# Reviewing an antibody Fv against Hirsutella EthD

A helix-borne methionine distinguished this site on the ethyl tert-butyl ether degradation protein EthD from Hirsutella: aromatic side chains from both chains of the starting antibody converged on it. Around it lay nonpolar strand residues and a charged rim.

Target sequence: MPAIVMITYARSPDLQFNHSHYYSTHMPLCNQKWAKYGFQSWDVVEMTEDSPYALMCVMRWTSMEAYQKAMQEEGAEIMADIKNFTNVRPVALKGTVKEQWSAGK

Starting Fv: VH: EVQLVESGGGLVQPGGSLRLSCATSGYTFTDYGIHWMRQAPGKGLEWVAGIVPSSGKKSHNQRFMDRFTISVDKSTSTAYMQMNSLRAEDTAVYYCARLTISFEVFPTFALDVWGQGTLVTVSS VL: DIQMTQSPSSLSASVGDRVTITCRASQDVMDFLNWYQQKPGKAPKLLIYYADKLQSGVPSRFSGSGSGTDYTLTISSLQPEDFATYYCQQSYDYPWTFGQGTKVEIK

A model of the two together, with the target as the first chain:
Amino acid sequence: MPAIVMITYARSPDLQFNHSHYYSTHMPLCNQKWAKYGFQSWDVVEMTEDSPYALMCVMRWTSMEAYQKAMQEEGAEIMADIKNFTNVRPVALKGTVKEQWSAGK
Amino acid sequence: EVQLVESGGGLVQPGGSLRLSCATSGYTFTDYGIHWMRQAPGKGLEWVAGIVPSSGKKSHNQRFMDRFTISVDKSTSTAYMQMNSLRAEDTAVYYCARLTISFEVFPTFALDVWGQGTLVTVSS
Amino acid sequence: DIQMTQSPSSLSASVGDRVTITCRASQDVMDFLNWYQQKPGKAPKLLIYYADKLQSGVPSRFSGSGSGTDYTLTISSLQPEDFATYYCQQSYDYPWTFGQGTKVEIK
């Protein structure tokens, strides 16, 4: 069953976020490390100002087990890079896709 | 019952070598990382190195680079640490521990099961 | 390297006392902070992970709190089996580092 993992960064007056590092270094590191673990795609979303989150990364995985294995085996190096782009503790929201529809084929 | 048992410690002269073993049981060896820590007499804990058994991926403290190398044997569910060019300041109890990951709020790592340790004494 | 500094280095307390131990990191460790208990001649035992999550099998009198650079381990009512040395450890950045330890002794 496909899984979605959303990495959220809460909005706060003290938020520091280095977008350049995130796009040019952190996300490519995820691609490099997780390519063989069923990591399918990601979207980085700049949230609207009414949201409690400033930014969210939506990741798509072949399964929840694939995500967990990728984190277990390669996650420590990726987590060690968080200090280089933000001072916010991320929160991971995750679930299994039960239904899906797409307008385009 | 999850168990980790270190062996291979002993008395060695400066410049000598030892290989430590960490025999594991009671769980699937390839599902968890294995890390080595040390504790000098009367001192605190120091992280030395870690390995992911399934892939062989290693992480290590730069202080021990080139002298201490870690490995695993998946067929015997055992991790090893080869220690070379030993110095008096390497005298310590060496522990292996299992690295677990929790997915509650955000993925995080902790050392949830430790062995009882093996003493390495480096003395002329 | 991230330096972890515990306070106090040692303390004396009576059974039933509330004990607090603090751990200060040299930089923000974003709650990637664990606490271990070590009794003499024994291996460390995991108590708290992710700053405030209680490890399975650990008595509820143990709790963790804090954020950023400042973290606290609390024992709400000290028991005879709690006399030990306690270590904080960050798992935020390599090398992973421990505090110097806090020894809790019986008064």

All structures and binding effects here were estimated by computation and would need confirming by experiment. Numbering runs sequentially along each chain, with binder residues marked heavy or light. Each design was built on the best so far, called the template.

## The strands and the neighbouring nonpolar patch

The heavy Val105→Pro design was compared with the starting Fv, and its predicted binding was better. This CDR-H3 position stopped resting against target Val91 but kept its backbone hydrogen bond with Ala92, while heavy Glu104 gained a salt bridge to target Lys94. Proline may have steadied a useful loop shape. This design became the template.

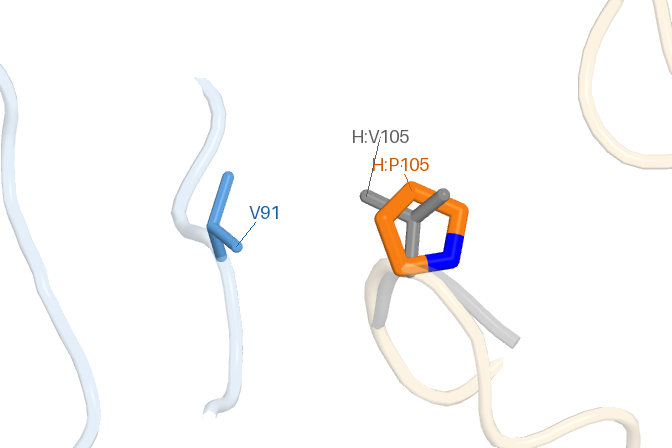
Heavy Val105→Pro beside target Val91, with the old side chain gray, the new one orange and the target blue. Only one of the repeated predictions is pictured each time, with dashes for its possible hydrogen bonds; the text counts only contacts that most of the models share.

With heavy Ser55→Lys and Phe106→Leu, the Fv was predicted to be a far looser partner. Ser55 in CDR-H2 had only grazed target Glu73, whereas Phe106 in CDR-H3 had nestled among target Ile7, Met79, Ile82, Pro90, Val91 and Ala92. No reliable complex emerged. Losing the ring seemed the likelier cause, but this design could not separate the swaps.

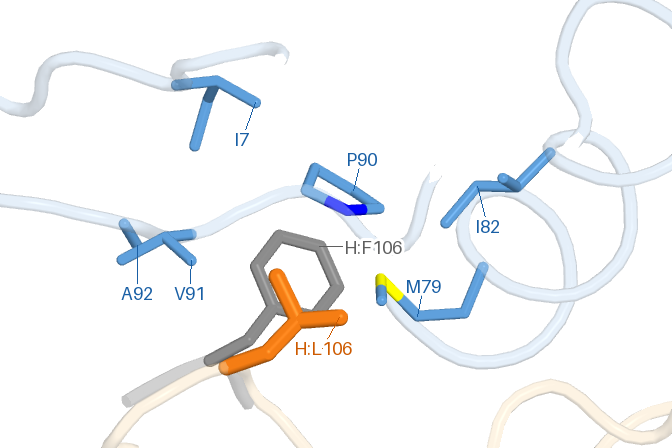
Heavy Phe106→Leu among target Ile7, Met79, Ile82 and Pro90 to Ala92.

Computed binding after heavy Pro105→Ala and light Tyr92→Ala was about the same, so the template stood. Heavy Ala105 kept the backbone bond to target Ala92, although heavy Glu104 lost its salt bridge. In CDR-L3, alanine gave up tyrosine's packing and hydrogen bond with target Lys83. Both alanines appeared tolerable, unless their effects had cancelled.

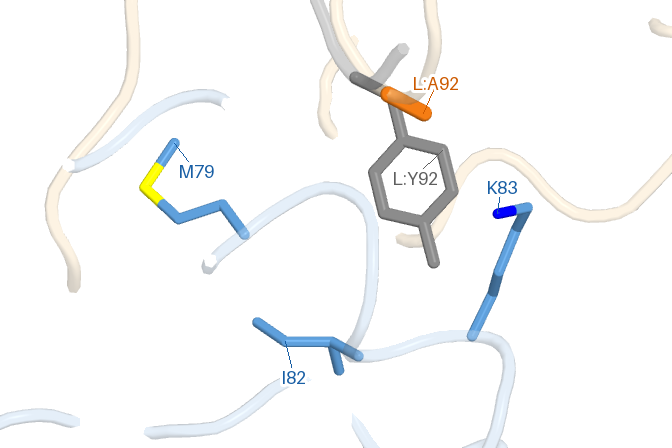
Light Tyr92→Ala near target Met79, Ile82 and Lys83.

## The CDR1 loops and the CDR-H3 aromatics

Set against the template, heavy Tyr32→Thr was predicted to bind far worse. This CDR-H1 tyrosine had made no lasting target contact, and the variant could not be placed with confidence, so contacts did not explain the loss. The ring may have supported the antibody's own loops.

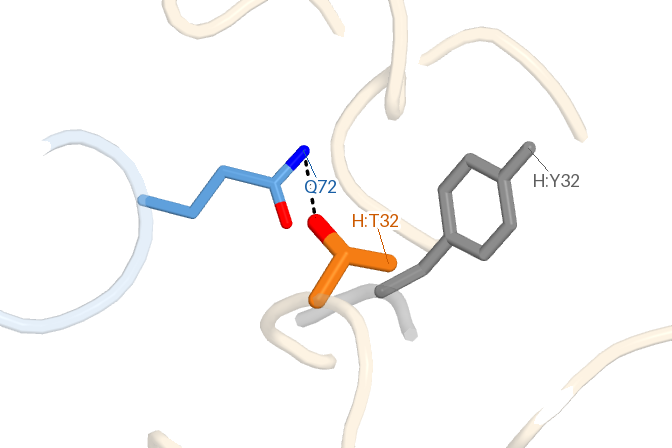
Heavy Tyr32→Thr near target Gln72.

Light Asp31→Gly was expected to give the target a tighter partner. The CDR-L1 aspartate had lain against target Arg89 in a salt bridge, while glycine hardly reached it. Heavy Phe103 also lost a backbone hydrogen bond to target Lys94. These losses did not account for the gain, though glycine might have eased the loop's backbone. The swap was carried forward.

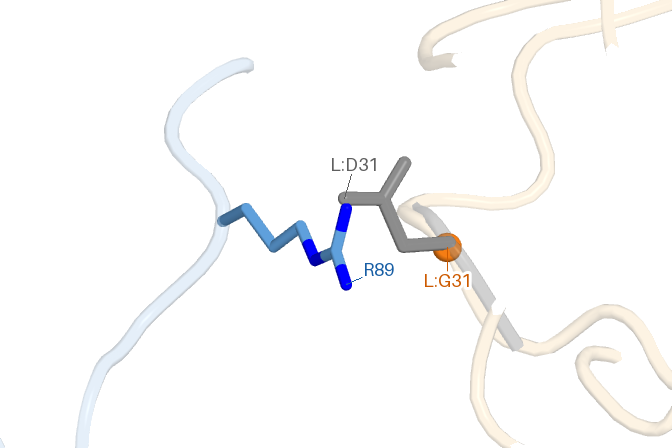
Light Asp31→Gly beside target Arg89.

Modelled binding after heavy Tyr32→His and Phe103→Tyr was stronger. His32 just brushed target Gln72. In CDR-H3, Tyr103 kept the ring's contacts with target Tyr67, Gln68 and Met71, added one with Lys94, and hydrogen-bonded to the Gln68 backbone. New hydrogen bonds also joined heavy Thr30, heavy Ser55 and light Gln27 to target Gln72, Glu73 and Lys83, respectively, while heavy Phe109 left target Met79. Neither swap could be credited alone, and both entered the template.

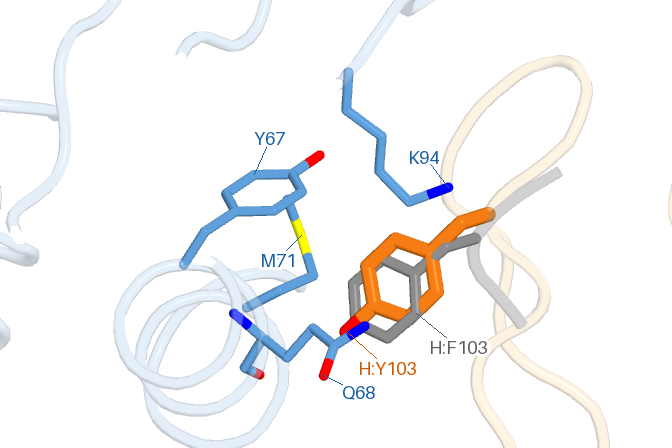
Heavy Phe103→Tyr with target Tyr67, Gln68, Met71 and Lys94.

The design pairing heavy Phe106→Trp with light Gly31→Arg was judged far worse in predicted binding, and it gave no dependable structure. Tryptophan may have overfilled the nonpolar patch around target Met79, or arginine may have been repelled by target Arg89. Neither swap was kept.

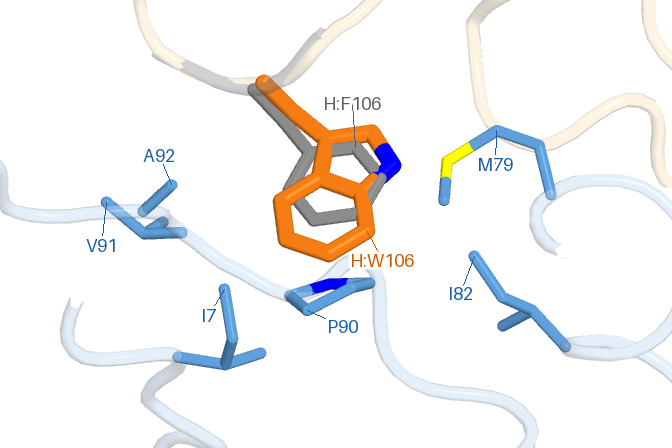
Heavy Phe106→Trp among target Ile7, Met79, Ile82 and Pro90 to Ala92.

## The flanks at target Lys94 and Ala76

Heavy Glu104→Val made the Fv a looser partner in the prediction. The CDR-H3 glutamate had paired with target Lys94, whereas valine, lacking a charge, found no stable contact. Heavy Lys57 also lost its salt bridge to target Glu77. A new backbone hydrogen bond from light Tyr50 to target Arg89 apparently did not compensate.

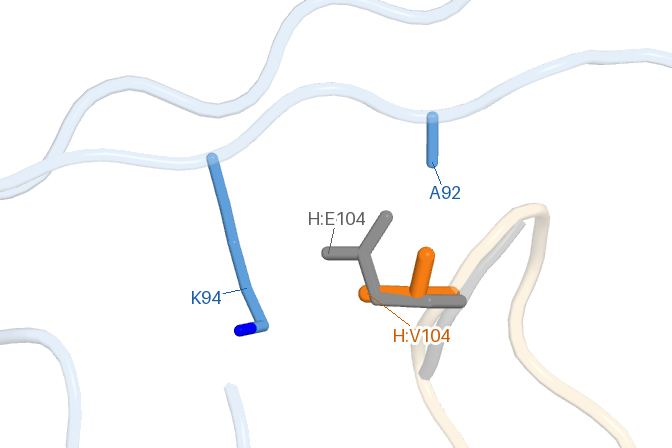
Heavy Glu104→Val near target Ala92 and Lys94.

Predicted binding after light Tyr94→Asp was weaker. The CDR-L3 ring had covered target Ala76, and the short, charged aspartate made no persistent contact, probably leaving that nonpolar spot exposed. Heavy Lys57 and light Tyr50 changed contacts as in the preceding design.

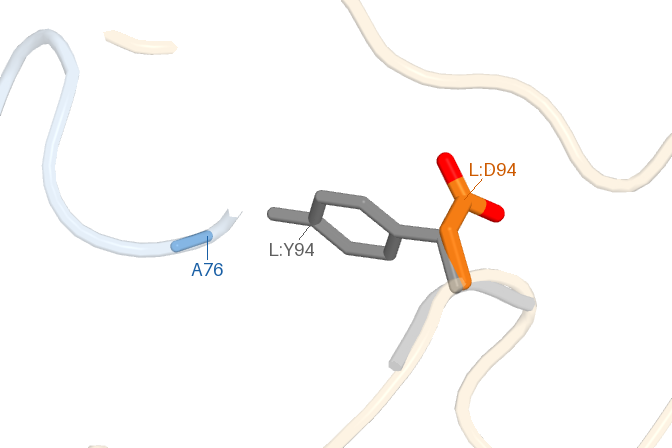
Light Tyr94→Asp beside target Ala76.

## The centre of the site under CDR-H3

Heavy Phe106→Leu, now alone, was weighed against the template, and its computed binding was far worse. Leucine reached only target Pro90, abandoning Ile7, Met79, Ile82, Val91 and Ala92, and several surrounding contacts shifted. Together with the tryptophan design, this suggested that the patch needed phenylalanine's size and shape as well as its hydrophobicity.

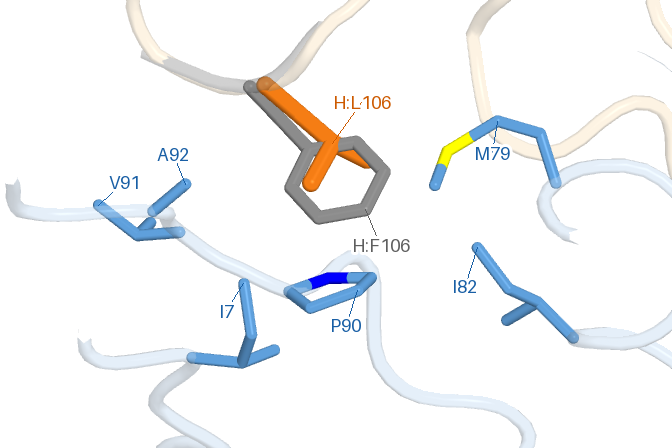
Heavy Phe106→Leu with target Ile7, Met79, Ile82 and Pro90 to Ala92.

With heavy Pro105→Met, the target was expected to find the Fv a much looser partner. Proline had held the backbone hydrogen bond with target Ala92, while the methionine design had no trustworthy placement. Since valine, proline and alanine had all been accommodated, a long side chain probably lacked room against the strand.

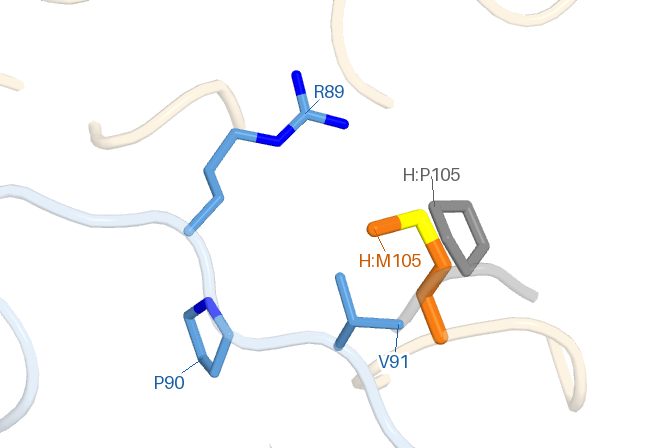
Heavy Pro105→Met near target Arg89, Pro90 and Val91.

Modelled binding after heavy Phe109→Ala was far weaker. The ring had lain over target Gly75 and Ala76, and without it the complex could not be modelled confidently. Such small residues leave a helix surface open to a broad side chain, which alanine presumably could not replace.

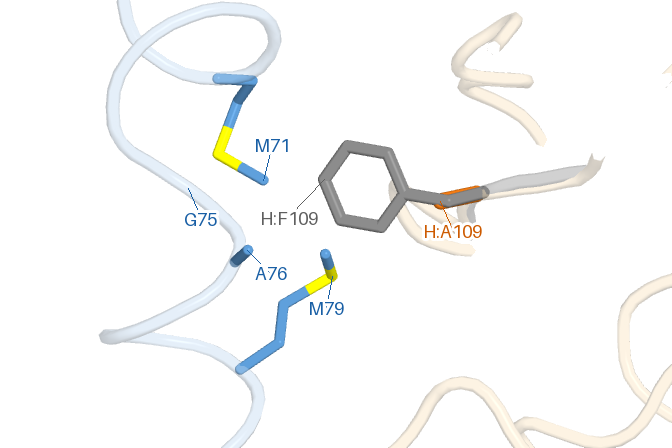
Heavy Phe109→Ala with target Met71, Gly75, Ala76 and Met79.

## The light chain around target Lys83

The light Met30→Gln design was predicted to bind worse than the template. In CDR-L1, methionine had leaned on target Lys83, while glutamine instead met Asn87 and formed hydrogen bonds along Thr86 to Arg89. Light Asp93 gained a salt bridge to target Lys83, but light Gln27 and Tyr92 lost hydrogen bonds, and light Phe32 left target Met79. The new polar contacts apparently did not repay what they displaced.

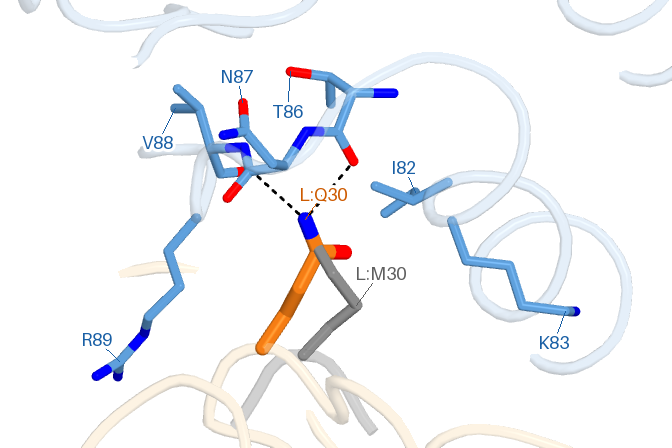
Light Met30→Gln with target Ile82, Lys83 and Thr86 to Arg89.

Light Tyr92→Lys gave a looser predicted partner. Tyrosine had rested on target Ala80 and Lys83 and hydrogen-bonded to their backbones. Lysine still touched Lys83 but brought two positive charges together, and light Phe32 again left target Met79. Because alanine had seemed tolerable here in an earlier paired design, repulsion was a likelier cause than the missing ring.

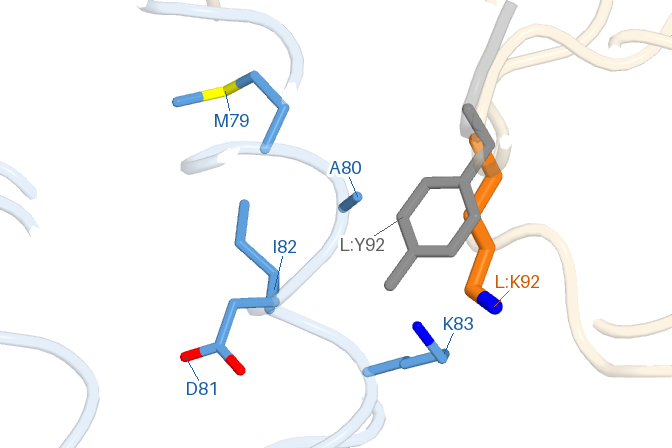
Light Tyr92→Lys beside target Met79 to Lys83.

## The helical face from target Gln72 to Ala80

Computed binding after heavy Asp31→Gly was about the same. Both residues merely skimmed target Gln72 from CDR-H1, so the side chain seemed to contribute little. The template was retained.

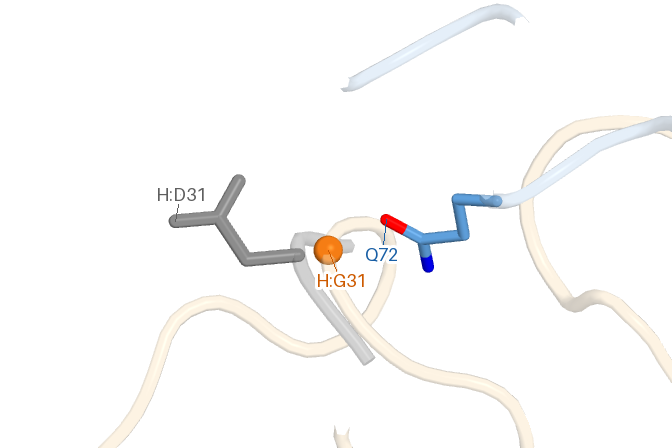
Heavy Asp31→Gly near target Gln72.

Compared with the template, heavy Phe109→Trp was judged worse in modelled binding. Tryptophan still covered target Gly75 and Ala76 and now reached Met79, as did heavy Pro107. The added contacts did not explain the decline, although the larger ring may have strained the fit.

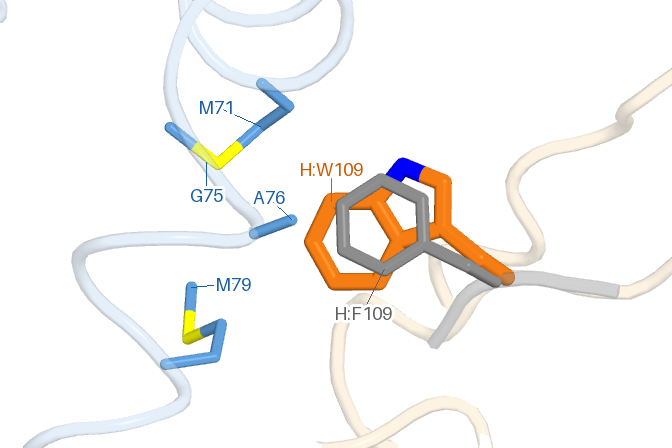
Heavy Phe109→Trp with target Met71, Gly75, Ala76 and Met79.

Light Asp93→Leu was predicted to leave the Fv an essentially unchanged partner, and it was not adopted. The CDR-L3 aspartate had sat against target Ala80, which leucine scarcely met. Heavy Lys57 again lost its bridge to target Glu77, suggesting that this loss alone had not driven the earlier declines.

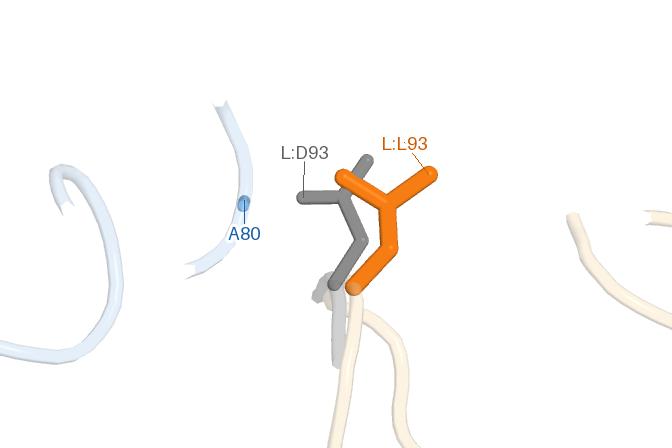
Light Asp93→Leu beside target Ala80.

## The interface as a whole

The best design carried heavy Tyr32→His, Phe103→Tyr and Val105→Pro with light Asp31→Gly. It was predicted to bind far better than the starting Fv, with a confidently modelled interface.

Final Fv: VH: EVQLVESGGGLVQPGGSLRLSCATSGYTFTDHGIHWMRQAPGKGLEWVAGIVPSSGKKSHNQRFMDRFTISVDKSTSTAYMQMNSLRAEDTAVYYCARLTISYEPFPTFALDVWGQGTLVTVSS VL: DIQMTQSPSSLSASVGDRVTITCRASQDVMGFLNWYQQKPGKAPKLLIYYADKLQSGVPSRFSGSGSGTDYTLTISSLQPEDFATYYCQQSYDYPWTFGQGTKVEIK

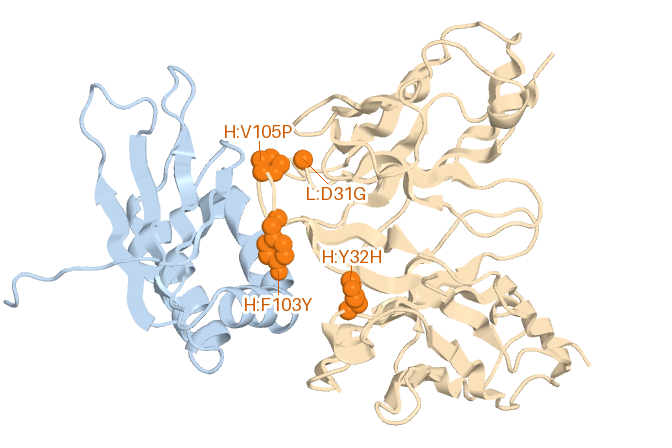
The final complex, with the target pale blue, the binder pale orange and side chains that differ from the start as orange spheres.

The predictions favored an interface carried by CDR-H3, with phenylalanine at heavy 106 in the patch around target Met79 and at heavy 109 over target Gly75 and Ala76. They also favored a compact residue, such as proline, at heavy 105 and glutamate at heavy 104 facing target Lys94. Heavy Tyr103 and His32 were supported only as a pair. On the light chain, they preferred glycine at 31, methionine at 30 and tyrosine at 94, while heavy 31 and light 93 each tolerated the swap tried.

They argued against resizing either central phenylalanine, a long side chain at heavy 105, removing the ring at heavy 32, trading light-chain packing for polar groups, and placing positive charge beside target Lys83.